Mutational analysis of a minibinder against cold shock-like protein CspD

The target was the cold shock-like protein CspD from Pseudomonadota.

Target sequence: MPSGKVKWFNNAKGYGFIIEDGCSDDLFAHFSAIQMDGYKTLKAGQAVSFEKKTVDDGVHAVNITPLLRASHSVLSG

Starting binder sequence: DNPADNRLMDRILRIVVRELREGIKSGRSREAVRKVMRIIKRAIKENRGNENIRRFLEILLSFVEQNRKKARFIVRIMEIMLEPQ

Backbone model:
């Protein structure tokens, strides 16, 4: 699953850009594609995982998940 | 996050979308992309004193350059950026 960091995000407008680890291209990110409960927001430098979706030969980020904690998950609970 | 900055960003986006739409309609989309890149570069110079605007415009310029052969995609994304929230 691709990972990267938020390059820039405007919370008032609900969009921003992600840069994938090891890549130089920016990926558009819309707040509706953020996978978190409650208020959906990101900030510059935030580590994320995501999927890439191709539309009209262009690529943008979807299923964006913040990587707030690196080592432990309670996903099976 | 500054309302005045967001209004300027939207104004620039509307100019860019208009130029790209005209280029697509007339079959001159590559020329329109080159013109838009010049517009954004000029806006970067005019806004050197506003870091938030400058960062946005630099990212916008990179995005347009990366997708220079995909004018319809650029327009689609910028129309989303212009949607009310």

All structures and changes in binding were computational predictions, and none was confirmed by measurement.

The first design, I53V+R76Y, was predicted to improve binding over the starting binder. Position 53, in helix 3, made no persistent target contact in either form. In helix 4, Tyr76 lay against target Val55 as Arg76 had, but gave up the salt bridge to target Asp56. Meanwhile, binder Arg72 gained packing against Asp56, and binder Phe73 against target Val55 and His60. Helix 4 may have seated better, although neither mutation could be credited alone. This design became the baseline.

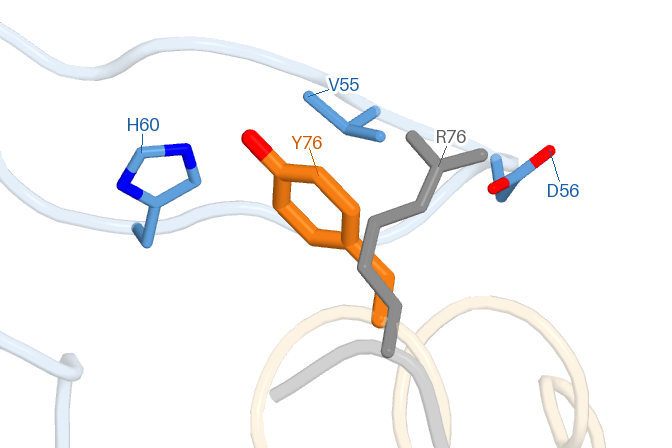
R76Y near target Val55, Asp56 and His60, with the old side chain in gray, the new one in orange and target residues in blue. The close-ups each come from a single predicted structure, whose polar contacts are dashed; the description keeps to bonds found in a majority of the models.

M81W was computed to be strongly unfavorable and was discarded. Met81, in helix 4, had rested on an aromatic patch formed by target Tyr15, Phe17 and Phe28. The tryptophan could not be placed reliably, perhaps because its rigid ring fitted poorly where a flexible chain had lain.

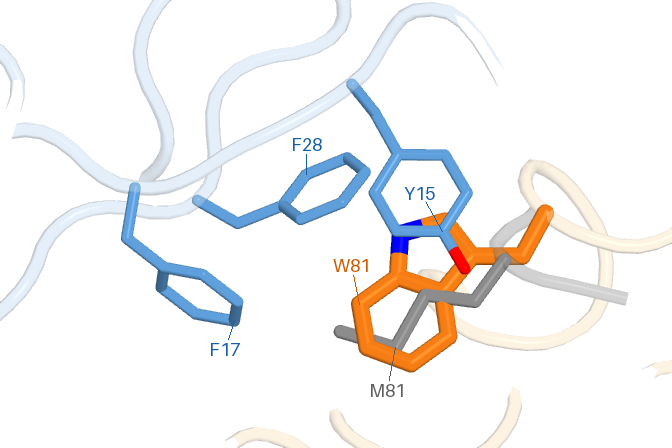
M81W with target Tyr15, Phe17 and Phe28.

With F73S, predicted affinity fell sharply, so Phe73 was retained. Its ring had covered target Val55, Gly58, Val59 and His60, whereas serine hydrogen-bonded to the target backbone at Asp56 and Gly58. These bonds, formed in competition with water, probably could not repay the loss of broad packing.

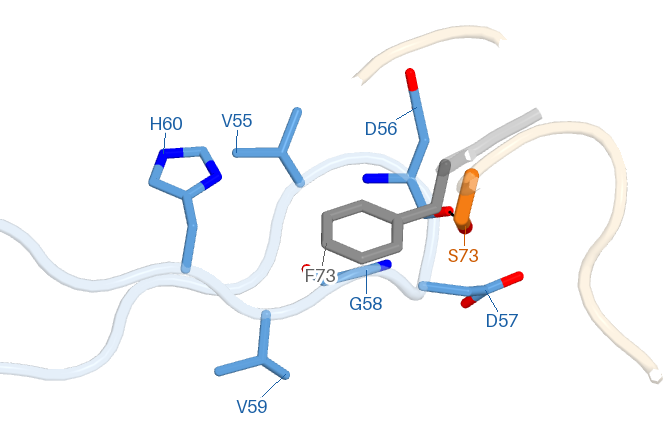
F73S beside the target segment from Val55 to His60.

P84E was predicted to destabilize the complex and was not kept. Pro84, in the binder's C-terminal loop, had no regular target partner, and glutamate only grazed target Lys13. Neighboring binder Gln85 lost its hydrogen bond to the Lys13 backbone, suggesting that the rigid proline had helped to position the tail.

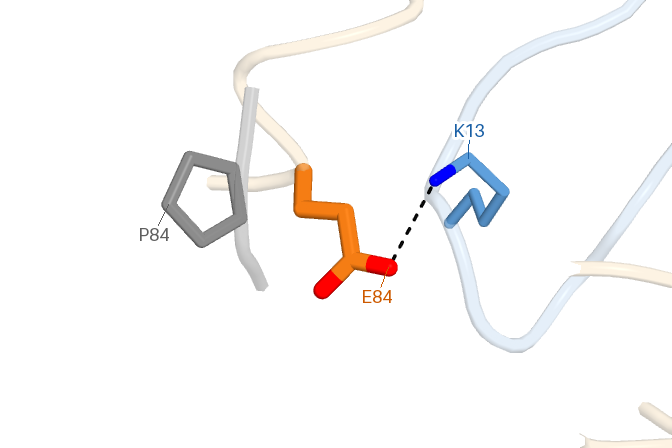
P84E and target Lys13.

The pair M81W+Q85L was predicted to impair binding severely, and the baseline stood. Trp81 now reached the same aromatic patch as methionine. Leu85, whose side chain cannot hydrogen-bond, lost the bond to the target Lys13 backbone and only brushed that residue and Gly14. The earlier result for M81W alone suggested that tryptophan could account for much of the loss.

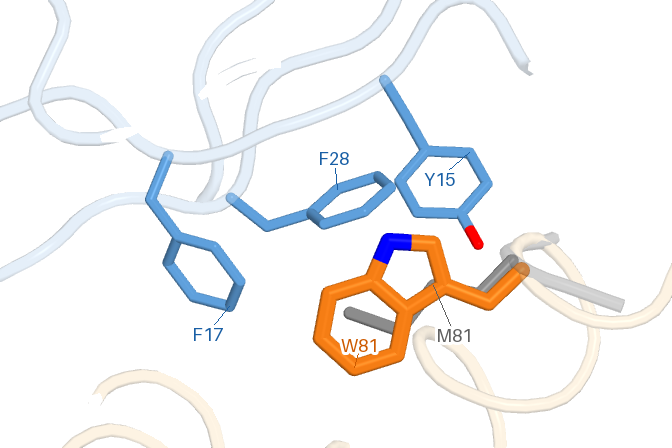
M81W in the double mutant, with target Tyr15, Phe17 and Phe28.

Predicted affinity dropped steeply with R72Y, which was rejected. Arg72, in helix 4, had both packed against target Asp56 and formed a salt bridge with it. The neutral tyrosine scarcely reached that residue, consistent with a need for positive charge opposite this acidic loop.

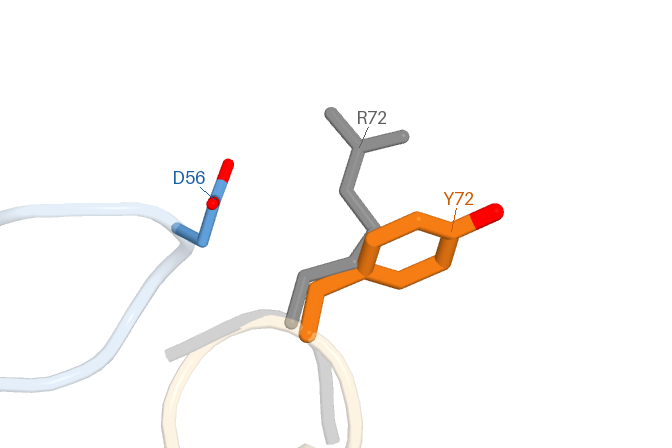
R72Y and target Asp56.

K70R left predicted affinity essentially unchanged and was not adopted. From the loop preceding helix 4, either side chain lay against target Asp57 and hydrogen-bonded to its backbone. The two long, basic residues appeared interchangeable here.

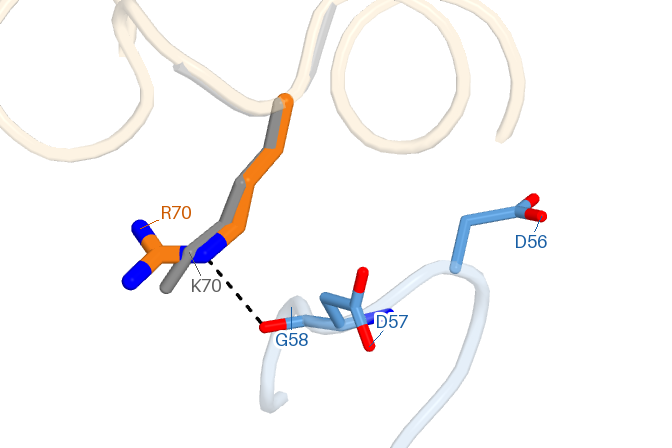
K70R near target Asp56, Asp57 and Gly58.

I77N was predicted to destabilize the complex greatly, and isoleucine stayed. From helix 4, Ile77 had packed against target Phe28 and His60. Asparagine still met Phe28 and hydrogen-bonded to His60, but binder Arg72 and Phe73 lost packing against target Asp56 and Val55, respectively. Stripping water from an amide beside the Phe28 ring probably cost more than the new bond returned.

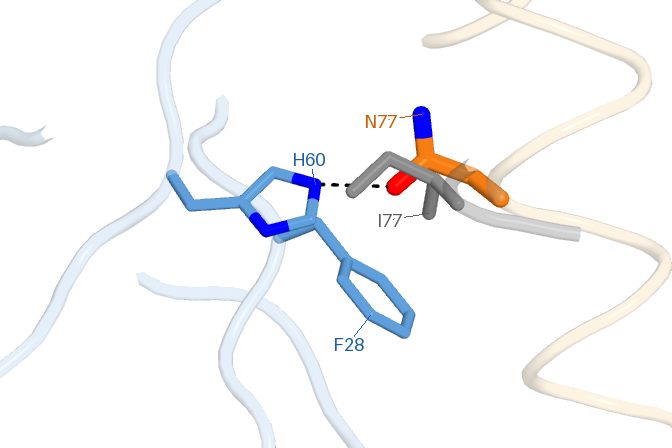
I77N with target Phe28 and His60.

Q85R was computed to be favorable. The terminal glutamine had engaged only target Lys13. Arginine hydrogen-bonded to target Tyr39 and the backbones of Asn11 and Lys40, while lying against Lys13, Gly14, Phe31 and Tyr39. Its length and guanidinium group apparently allowed it to bridge these target loops. The mutation joined I53V+R76Y in the baseline.

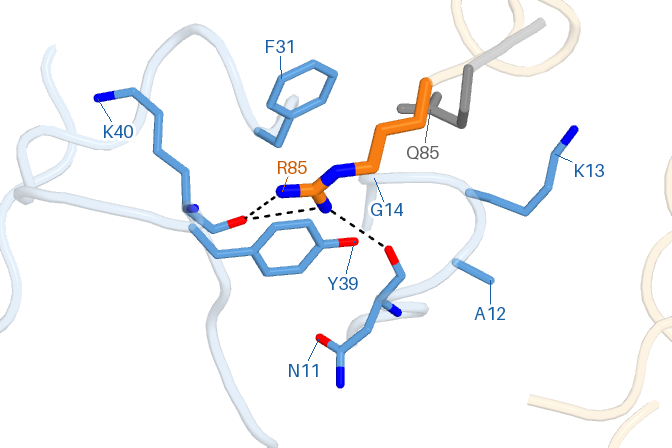
Q85R among target Asn11, Lys13, Gly14, Phe31, Tyr39 and Lys40.

For I77F+R85Q, the predicted fall in affinity was large, and neither mutation was kept. Gln85 lost the arginine's hydrogen bonds and only skimmed target Lys13 and His30. Phe77 still met target Phe28 and His60, but binder Phe73 lost contact with His60. The fall exceeded that expected from simply undoing Q85R, suggesting that the larger ring at position 77 also crowded the interface.

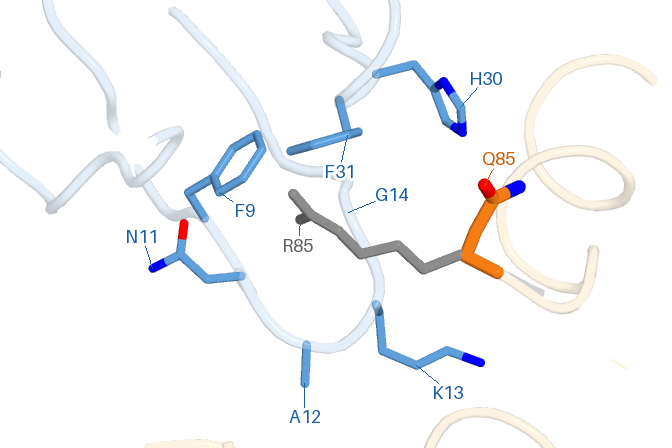
R85Q near target Asn11, Lys13, His30 and Phe31.

F63I was computed to be about neutral, so the baseline was retained. In helix 3, isoleucine preserved the phenylalanine's contact with target Phe17 and also touched target Asp26. A nonpolar side chain seemed sufficient here, without an aromatic ring.

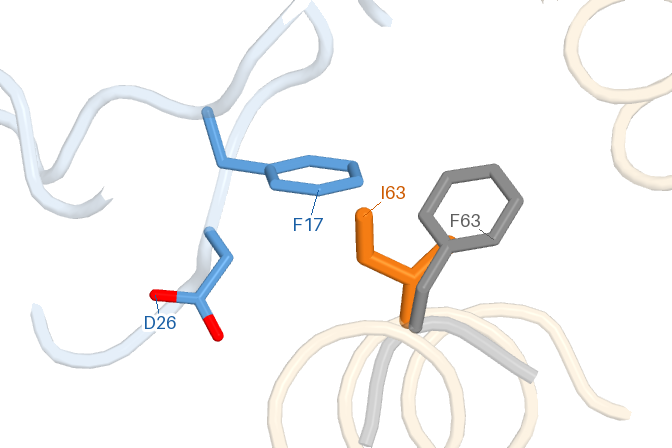
F63I with target Phe17 and Asp26.

F56R+I77M was predicted to impair binding and was set aside. Phe56, in helix 3, had lain against target Trp8 and Tyr15, whereas arginine kept only Trp8. Met77 retained the isoleucine's partners, target Phe28 and His60. Lost aromatic packing was a plausible cause, but the effects of the two mutations were not separated.

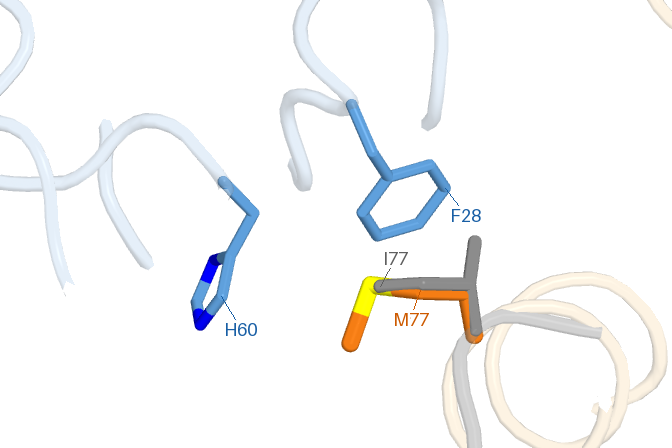
I77M with target Phe28 and His60.

M81F was computed to be highly unfavorable and was dropped. Phenylalanine met target Tyr15, Phe17 and Phe28 just as methionine had, although binder Phe73 lost contact with target His60. Together with the tryptophan designs, this suggested that the aromatic patch preferred a pliable chain to another ring.

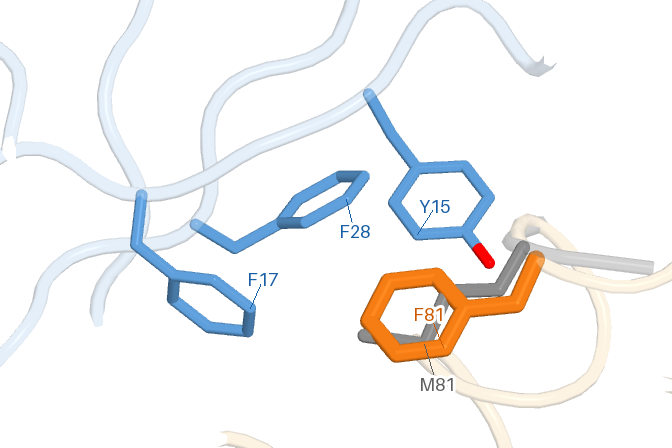
M81F with target Tyr15, Phe17 and Phe28.

I59L had no appreciable effect on predicted binding and was not carried forward. Both isomers reached from helix 3 to target Lys7, Trp8 and Phe17, so their branching appeared to matter little. Binder Arg55 came near the similarly charged Lys7 without an evident net penalty.

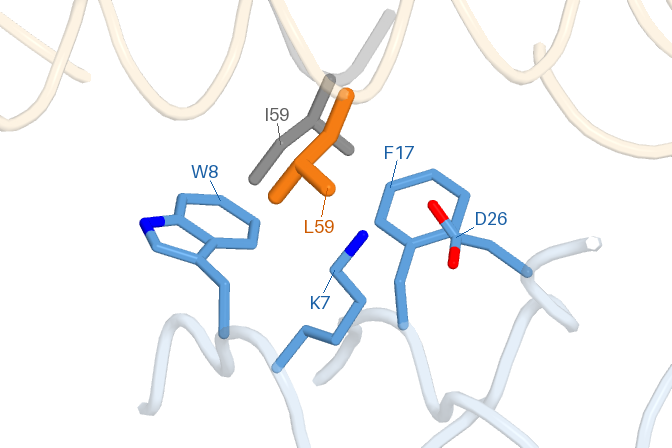
I59L near target Lys7, Trp8, Phe17 and Asp26.

Predicted affinity fell with R21K+R85Q, leaving the baseline in place. Position 21, in helix 1, had no lasting target contact with either side chain. Gln85 hydrogen-bonded to the backbones of target Asn11 and Lys13 but lacked the arginine's links to Tyr39 and Lys40. Since Q85R alone had been favorable, its reversal was the likelier cause.

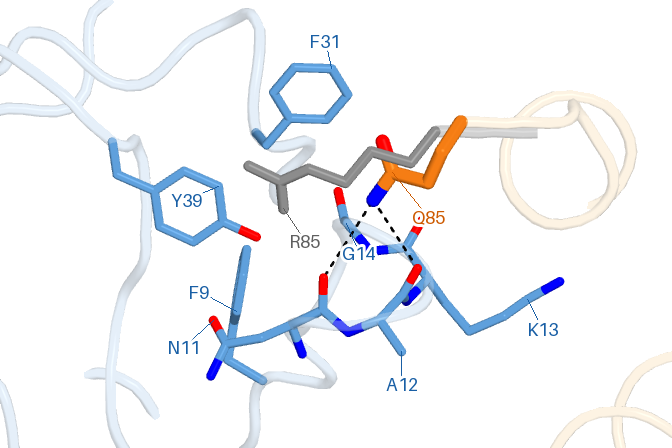
R85Q among target Asn11, Lys13, Phe31 and Tyr39.

D10E+R85K was computed to be unfavorable and was not adopted. In helix 1, Glu10 preserved the aspartate's salt bridge to target Lys13 and added packing against it. Lys85 kept hydrogen bonds to target Asn11 and Tyr39, but lost the bond to the Lys40 backbone and the packing against Tyr39. Charge alone may not have replaced the flat guanidinium group, although a contribution from D10E could not be excluded.

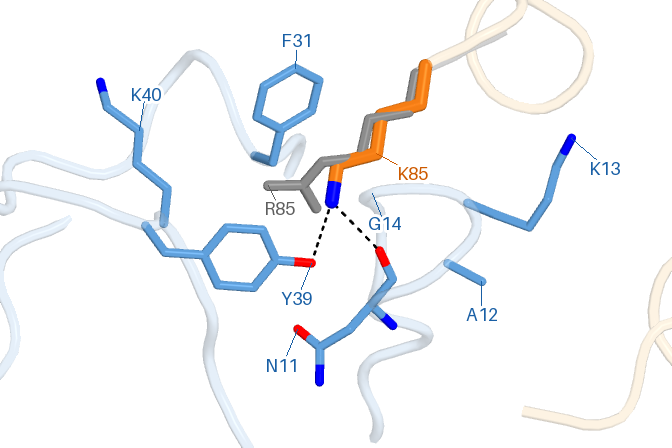
R85K among target Asn11, Lys13, Phe31, Tyr39 and Lys40.

With E79K, predicted affinity stayed about the same, and the baseline was kept. Neither side chain at this helix 4 position engaged the target consistently, which probably explained why the charge reversal was tolerated.

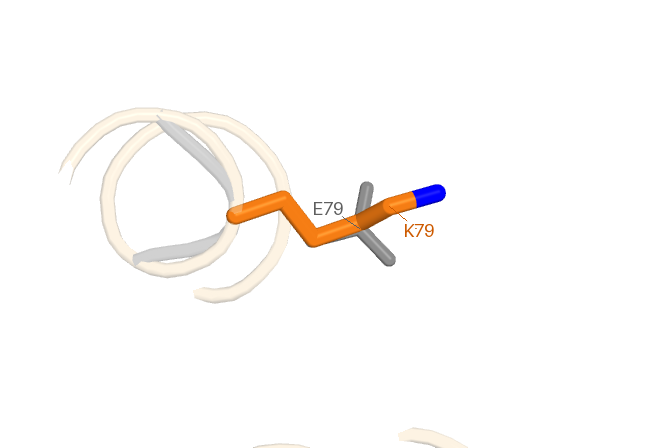
E79K, with no target residue close enough to be shown.

Q66R+Y76R was predicted to destabilize the complex and was rejected. In helix 3, Arg66 traded the glutamine's hydrogen bond to the target Asp26 backbone for a salt bridge with target Asp25. Arg76 stayed against target Val55 and restored its salt bridge to Asp56, while binder Ile77 lost contact with target His60. The added ion pairs seemingly did not offset the losses, though neither mutation could be blamed individually.

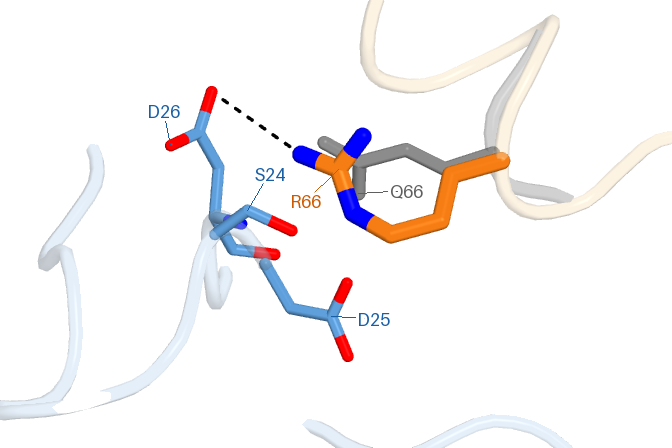
Q66R near target Ser24, Asp25 and Asp26.

D1V was computed to make little difference and was not retained. At the binder's N terminus, aspartate had only brushed target Asn10 and Ala12, whereas valine settled against Asn10. This contact at a presumably mobile chain end appeared to add little.

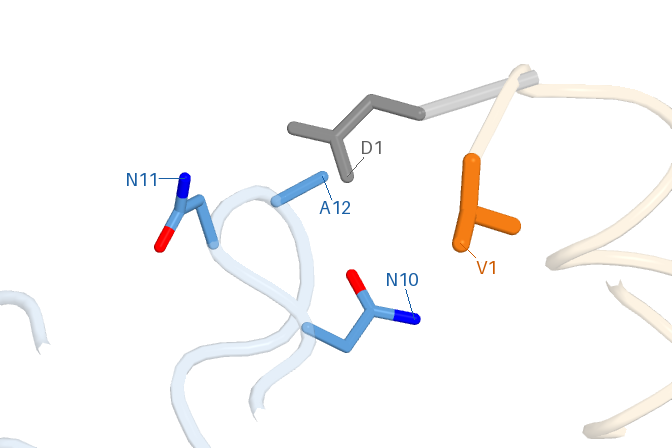
D1V near target Asn10, Asn11 and Ala12.

The best design overall carried I53V+R76Y+Q85R. Its interface was modelled with confidence, and it was predicted to bind far better than the starting binder.

Final binder sequence: DNPADNRLMDRILRIVVRELREGIKSGRSREAVRKVMRIIKRAIKENRGNENVRRFLEILLSFVEQNRKKARFIVYIMEIMLEPR

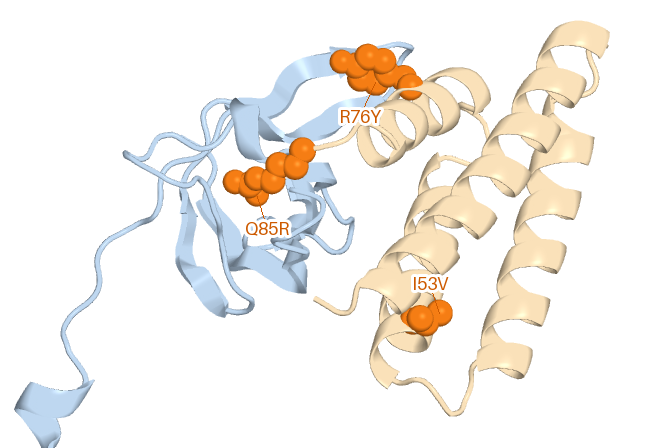
The final complex, with the target in pale blue, the binder in pale orange and side chains that differ from the start as orange spheres.

Taken together, the predictions favored a nonpolar binder face over the aromatic strands of CspD. In helix 4, this meant a broad ring at Phe73, an aliphatic side chain at Ile77 and a flexible one at Met81. Binder Ile80, which was never varied, lay against target Phe28 and His30, and binder Tyr76, introduced together with Val53, met target Val55. In helix 3, Phe56 covered target Trp8 and Tyr15, while positions 59 and 63 accepted the nonpolar replacements tried.

Around this face, the predictions favored binder Arg72 opposite target Asp56, and binder Arg85, preceded by Pro84, reaching target Asn11, Tyr39 and Lys40. They disfavored aromatic residues at binder position 81 and probably 77, small polar residues at 73 or 77, tyrosine at 72 and glutamate at 84. New hydrogen bonds or salt bridges did not raise predicted affinity when they came at the expense of nonpolar packing.